Side-chain requirements for a nanobody against endoribonuclease L-PSP

The site considered here, on endoribonuclease L-PSP from Alphaproteobacteria, poses a problem of mixed chemistry. A helical face sets small alanine and glycine residues among acidic ones, the neighboring strands offer aliphatic side chains, and the loops present polar and charged groups. A binder must cover the nonpolar surface while compensating for the hydrogen bonds to water that it displaces.

Target sequence: MSLPERFGIIATEQLSISLGTAHRGFVSVCTVPSDTSAGIEGQVAQVLATLDGLLAEAGTGKSRLLTATIWLRRMADYPGMVAAWNRWVDPANPPALTCCRADMARPDILVEIKLTAAR

Starting nanobody sequence: QVQLQESGGGLVQPGGSLRLSCAASGGTVSFVSSSWVRQAPGEGREWVSSIRDSGGATFYADSVKGRFTIARDNVKNTLYLLMDSLKSDDTAVYYCAKLSADSGGYGPSHWGQGTQVTVSS

Computed backbone of the complex, before any changes:
């Protein structure tokens, strides 16, 4: 039984995570924005660009997405998130999408996105 | 606290070349990967290329494969993007982004302020 591949490993005294994992044809990637001075569209754009790099590192890309989970701090940001998402997504290969309200680890984080993809 | 500074942008003709640089300063943060991301007017951010700090594996968006080369100099703590055969579609602000191994909690990426590349005849 082979071990999963891991990408973007973050290890602090408080937290150990991988921003990306891959195993047996499945890839998962997840992150939050680092520059939270931007509004929702800027924060979504940052997250998606980071996730593109992690998908490429795993040998896949946005044309092979299976699911997208988008957590928003407030549902009032839904239209701005949709605008940024539609500029980025491969329109021929959209994933199954969930979007829900959630509290984030810090109040200035407006969005967190998890993607799964085939490899 | 880490600061990233891009340089090397400018105006070039189609078919021309540029080398972008990104210098990291202001801390002892270890990075996991380094990336170039670009944004054209009215567009979202488009990932361009990444290099993994461990092992140095490189990755490219399909739109730039064969034309762009990502490289780093660990002695100078500098990331490069060598851009050849530039096209008008490459016109954008180019950002350096680095994924930190030891940032507290979420928000692992660090971003520079960007450098403008304009390709026009």
């Amino acid at each position: 039984m082979s071990l999963p591949e891991r990408f973007g490993i973050i290890a602090t005294e408080q937290l150990s995570i991988s921003l990306g994992t891959a195993h047996r044809g499945f890839v998962s990637v997840c992150t939050v924005p680092s520059d939270t001075s931007a509004g929702i569209e800027g924060q979504v754009a940052q997250v998606l660009a980071t996730l593109d790099g992690l998908l490429a590192e795993a040998g896949t890309g946005k044309s092979r997405l299976l699911t997208a989970t988008i957590w928003l701090r407030r549902m009032a940001d839904y239209p701005g998130m949709v605008a940024a998402w539609n500029r980025w997504v491969d329109p021929a290969n959209p994933p199954a999408l969930t979007c829900c309200r959630a509290d984030m680890a810090r109040p200035d984080i407006l969005v967190e996105i998890k993607l799964t993809a085939a490899r | 606290q880490v600061q990233l500074q891009e340089s090397g942008g400018g105006l070039v003709q189609p078919g021309g070349s540029l080398r972008l640089s990104c210098a990291a300063s202001g801390g002892t943060v270890s990075f996991v990967s380094s990336s170039w991301v670009r944004q054209a007017p009215g567009e979202g951010r488009e990932w361009v290329s990444s290099i993994r700090d461990s092992g140095g594996a490189t990755f490219y968006a399909d739109s730039v494969k064969g034309r762009f080369t990502i490289a780093r100099d660990n002695v100078k703590n500098t990331l490069y993007l060598l851009m050849d055969s530039l096209k008008s579609d490459d016109t954008a602000v180019y950002y350096c982004a680095k994924l930190s191994a030891d940032s507290g909690g979420y928000g692992p990426s660090h971003w520079g302020q960007g450098t403008q590349v304009t390709v026009s005849s």

Residues are numbered sequentially along each chain, without an antibody numbering scheme. In the starting complex, the binder's framework and second complementarity-determining region (CDR2) lie against the helical face, while CDR3 reaches the strands and loops. Each trial makes a mutation in the running best, which is initially this starting design. All structures and binding effects are computed estimates that await experimental confirmation.

(1) Applied to the starting binder, L99F is predicted to be detrimental to binding. The CDR3 leucine rests against L19 on a target strand, whereas the phenylalanine variant cannot be placed reliably. Both side chains are hydrophobic, so the difficulty probably lies in the size or flat shape of the ring.

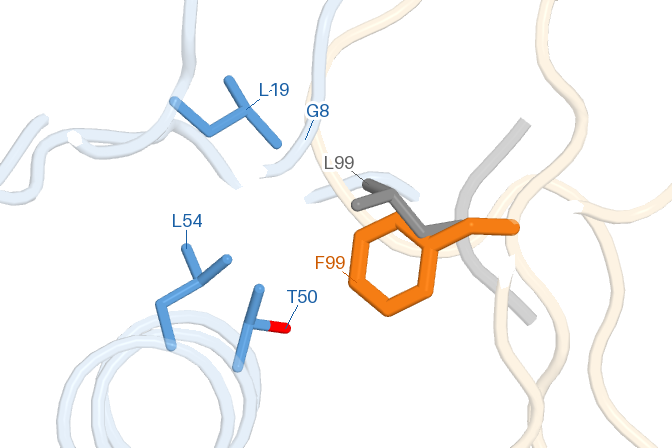
L99F, with the old side chain in gray, the new one in orange, and target residues G8, L19, T50 and L54 in blue. Each close-up shows one of several predicted models, with close polar atoms joined by dashes; only those that persist from model to model count as bonds in the text.

(2) The modeled complex suggests that P108D, relative to the running best, loosens binding. This CDR3 proline lies against target I10 and L19, and its replacement leaves the binding geometry uncertain. A carboxylate is costly to desolvate beside aliphatic side chains, and the loop may also miss the rigidity of proline.

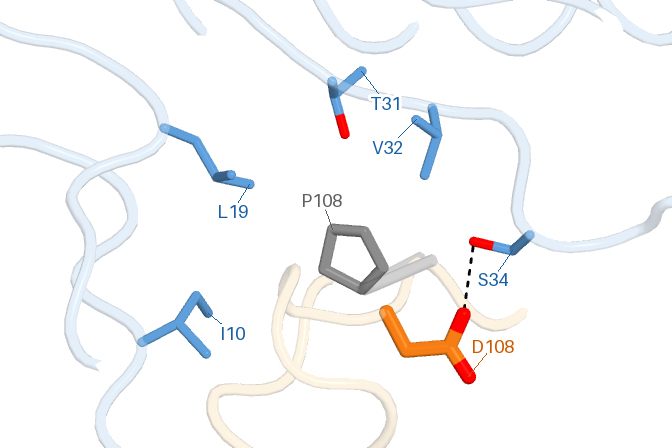
P108D with target residues I10, L19, T31, V32 and S34.

(3) In essence, G107S pushes predicted binding downward. The CDR3 glycine only grazes target loop residues V32, P33 and S34, and no dependable arrangement emerges for serine. Even a small side chain may crowd this loop or disfavor a backbone conformation accessible to glycine.

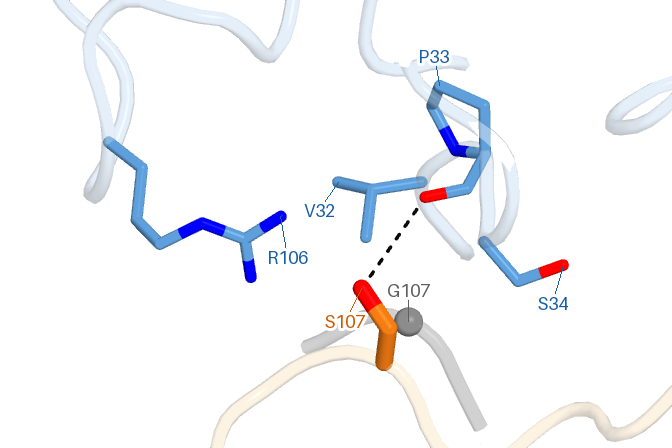
G107S beside target residues V32, P33, S34 and R106.

(4) As for F59M, the mutation weakens computed affinity. The CDR2 phenylalanine covers A56 and E57 on the target helix, while the contacts of methionine remain unresolved. A flexible chain plausibly covers this patch less well than a broad, rigid ring.

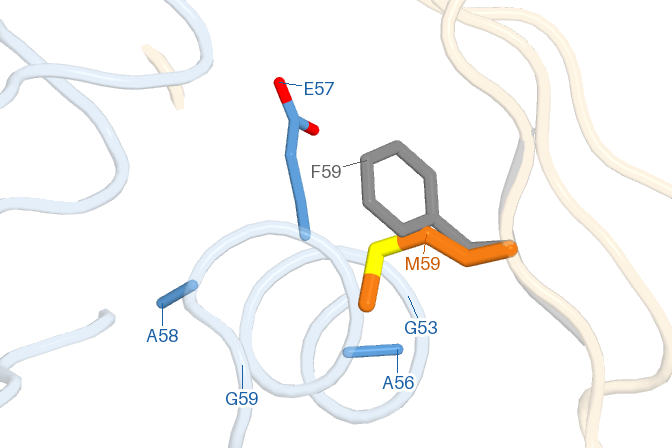
F59M, superimposed on the earlier design's pose, near target residues G53, A56 and E57.

(5) The L99I substitution is predicted to enhance affinity, and the variant becomes the running best. Isoleucine meets target L19 just as leucine does, so the contacts alone do not explain the gain. Branching at the β-carbon may improve the fit or steady the start of CDR3 without adding volume.

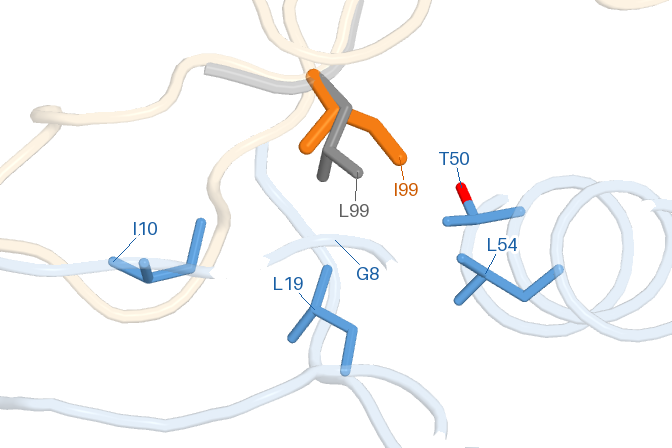
L99I among target residues G8, I10, L19, T50 and L54.

(6) Introduced into this binder, D102R is expected to benefit binding, and it is carried forward with L99I. The CDR3 aspartate brushes target T12, and the arginine makes similarly marginal contact with target A11. No salt bridge appears at this position. The charge reversal could act through longer-range electrostatics or loop conformation, but the cause is unclear.

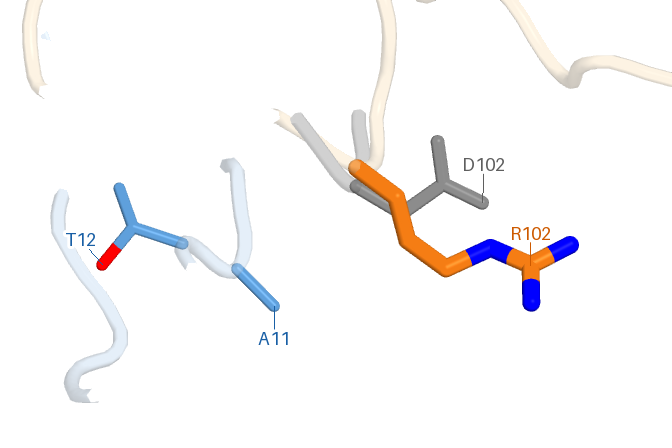
D102R next to target residues A11 and T12.

(7) Modeling suggests that I99L greatly loosens binding compared with the running best. Isoleucine sits against target L19, whereas restoring leucine, now alongside binder R102, leaves no trustworthy pose. The result agrees with trial 5 and implies that this position distinguishes shape even between isomers.

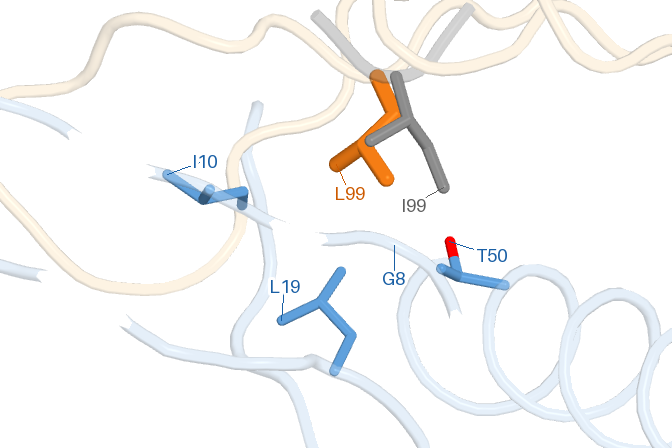
I99L with target residues G8, I10, L19 and T50.

(8) Overall, S109L drives predicted binding sharply downward. In the running best, this CDR3 serine makes a backbone hydrogen bond to target S34; the leucine variant has no well-defined placement. A backbone bond could in principle survive substitution, so the larger side chain may be preventing the close approach it requires.

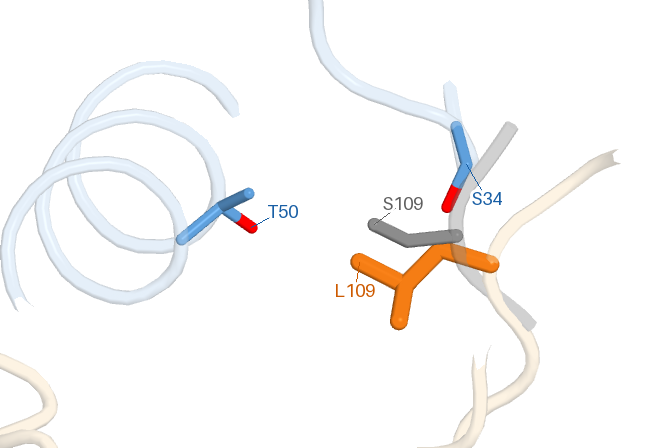
S109L beside target residues S34 and T50.

(9) In the case of F59I, computed affinity is much weaker. The ring's contact with target A56 and E57 gives way to an uncertain complex. Since neither methionine nor isoleucine substitutes for it, hydrophobicity alone seems insufficient, and the flat aromatic surface is probably what suits the helix.

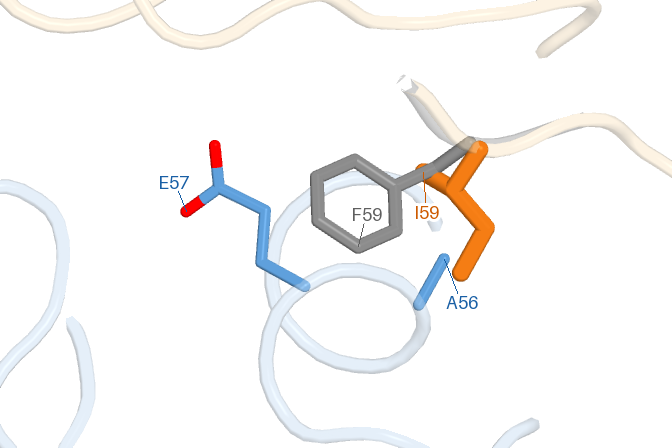
F59I, overlaid on the earlier design's pose, with target residues A56 and E57.

(10) The G107F substitution is predicted to reduce affinity substantially. Glycine skims target V32, P33 and S34, but with phenylalanine the binder cannot be positioned with confidence. Although a ring might seem a good partner for valine and proline, light contact need not mean that there is room to fill.

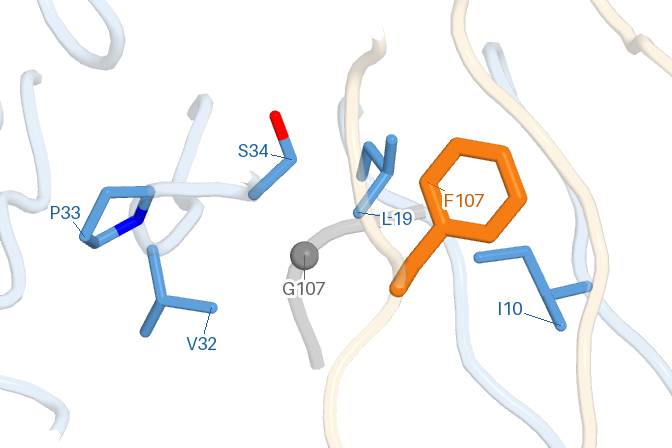
G107F among target residues I10, L19, V32, P33 and S34.

(11) Applied to the running best, G107L is predicted to be highly detrimental to binding. No credible arrangement replaces the glancing contact of glycine with the target's V32–S34 segment. An aliphatic group thus fares like an aromatic one, suggesting that the difficulty comes from having a side chain here at all.

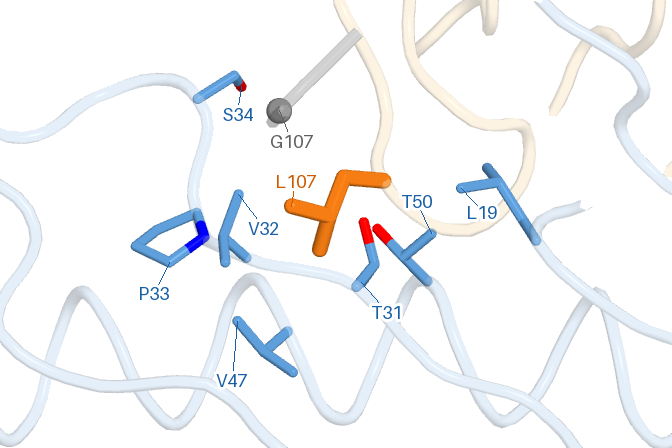
G107L, laid onto the earlier design's pose, near target residues T31, V32, P33 and S34.

(12) The modeled complex indicates that S109K markedly loosens binding relative to the running best. Serine's backbone hydrogen bond to target S34 has no reliable counterpart, because the variant's pose is uncertain. Lysine and leucine differ in charge but are both much larger than serine, which makes crowding the simplest shared explanation.

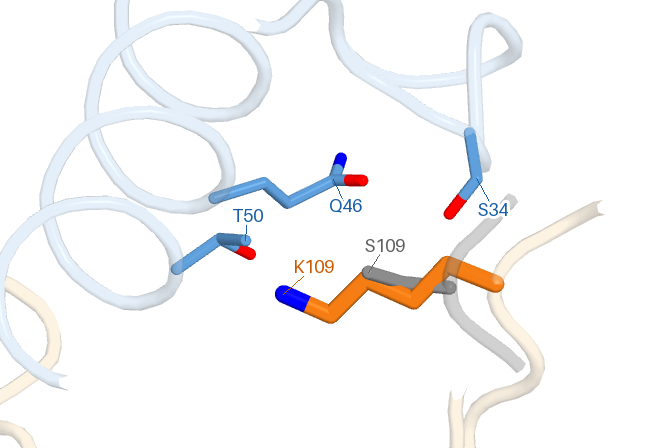
S109K, superimposed on the earlier design's pose, with target residues S34, Q46 and T50.

(13) Put simply, G104L pushes expected binding far downward. This CDR3 glycine has no persistent contact with the target, yet the leucine variant cannot be placed convincingly. Lost contacts therefore do not account for the result, which may reflect a bulky nonpolar group disturbing the loop.

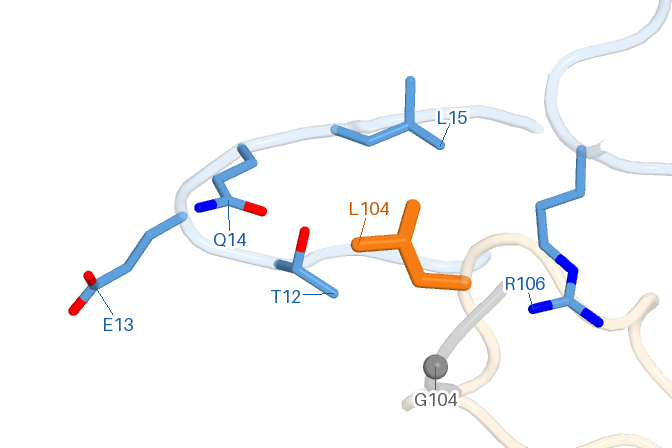
G104L near target residues T12, E13, Q14, L15 and R106.

(14) As for G55D, the mutation greatly improves predicted affinity and joins L99I and D102R in the running best. Neither glycine nor aspartate at this CDR2 position holds a steady contact with the target, but the interface shifts elsewhere. Binder R52 now leans on target E57 in place of F7, and binder Y106 leaves target A105 for target T36 and R106. The benefit appears indirect, perhaps arising from altered CDR2 conformation or charge that changes how the nanobody sits.

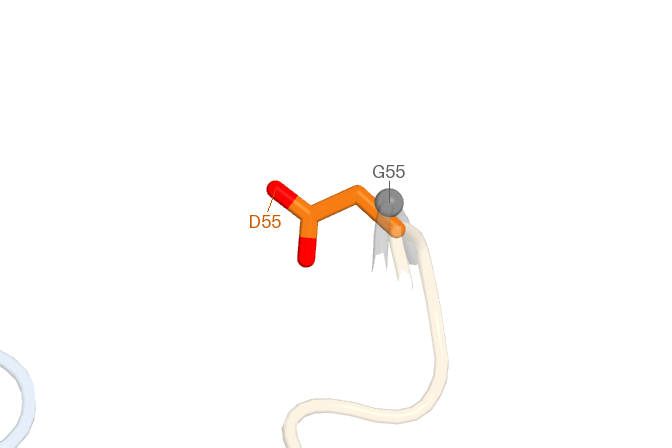
G55D, with no target residue close enough to be drawn.

(15) The G104L substitution, repeated in this new background, reduces computed affinity. The glycine now makes a backbone hydrogen bond to target R106, whereas leucine lacks that bond and only brushes target T12 and Q14. The exchange looks unfavorable, but leucine is also penalized in trial 13, where the bond is absent, so an effect on loop shape may underlie both results.

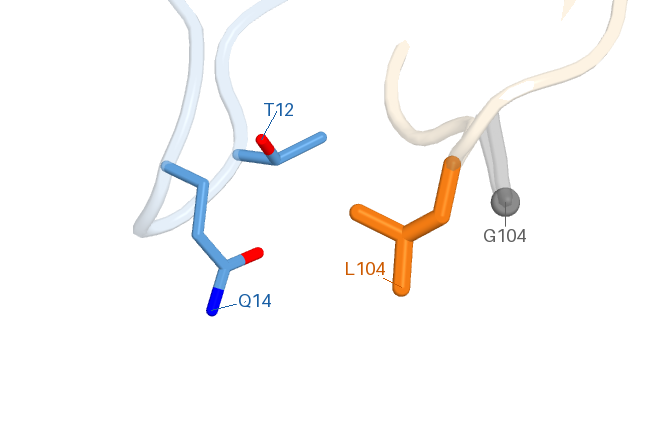
G104L beside target residues T12 and Q14.

(16) In this binder, G107W is predicted to be severely detrimental to binding. The glycine now shares a main-chain hydrogen bond with target P33, and the tryptophan variant has no dependable geometry. Two backbones this close together probably leave no space for an indole.

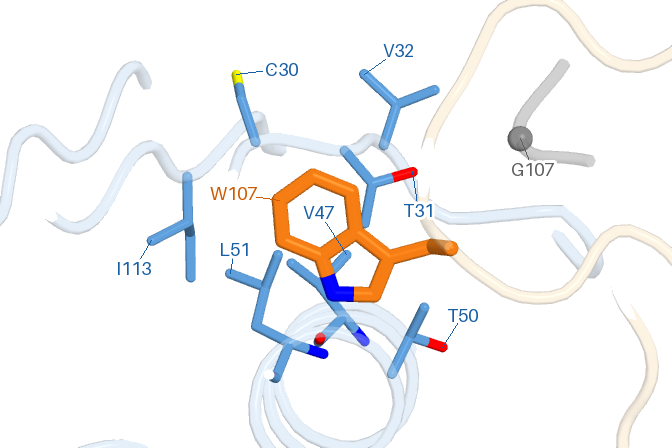
G107W, overlaid on the earlier design's pose, among target residues including T31, V32, V47 and T50.

(17) The modeled complex suggests that G104D leaves binding about the same, and the running best retains glycine. Aspartate preserves the backbone hydrogen bond to target R106 but forms no salt bridge with it. Glycine is therefore not essential here, and a short polar side chain seems easier to accommodate than leucine.

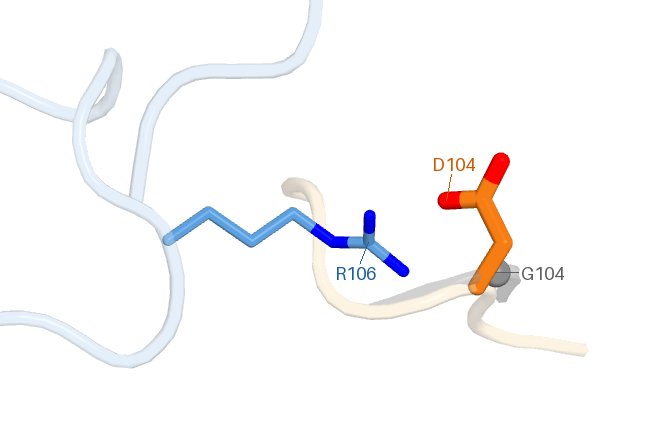
G104D with target residue R106.

(18) In short, G107L, now tested alongside G55D, sends predicted binding steeply downward. Glycine pairs with the backbone of target P33, while the leucine variant again lacks a reliable placement. Together with the serine, phenylalanine and tryptophan variants, this points to a need for glycine's small size or conformational freedom.

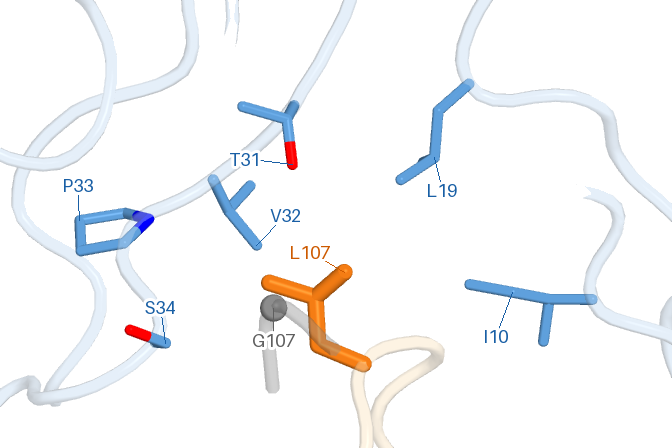
G107L with target residues I10, L19, T31, V32, P33 and S34.

The best design in the series is L99I+D102R+G55D. It is predicted to bind far better than the starting nanobody, and its interface is modeled with confidence.

Final sequence: QVQLQESGGGLVQPGGSLRLSCAASGGTVSFVSSSWVRQAPGEGREWVSSIRDSDGATFYADSVKGRFTIARDNVKNTLYLLMDSLKSDDTAVYYCAKISARSGGYGPSHWGQGTQVTVSS

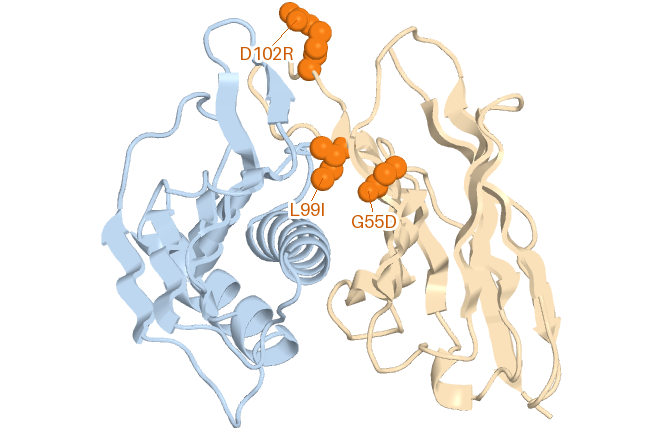
The whole final complex, with the target in pale blue, the binder in pale orange and the side chains of L99I+D102R+G55D as orange spheres.

Against this target, the predictions favor a binder that covers the helix with broad side chains. Binder F59 lies over target A56 and E57 and is preferred to either nonaromatic replacement, while binder R52 forms a salt bridge with target E57. Framework residues V37, R45, W47 and W111 complete this surface, although no trial tests them.

In CDR3, the predictions favor compact nonpolar side chains against the strands: binder I99 on target L19, and binder P108 on target I10 and L19. Much of the remaining recognition runs through backbone hydrogen bonds, from binder A101 and S103 to target A11, and from binder G104, G107 and S109 to target R106, P33 and S34, respectively. Glycine is preferred at binder position 107 and serine at 109, where it also hydrogen-bonds to target T50; position 104 accepts glycine or aspartate. Binder Y106, which is not varied, nestles among the target loops and hydrogen-bonds to target D108.

Aspartate at binder position 55 and arginine at 102 are also favored, despite making little or no direct contact. The predictions argue against giving the binder leucine or phenylalanine at 99, leucine at 104, a side chain at 107, a carboxylate at 108 or a large residue at 109. On the whole, they favor close backbone approach and well-matched shape over added bulk.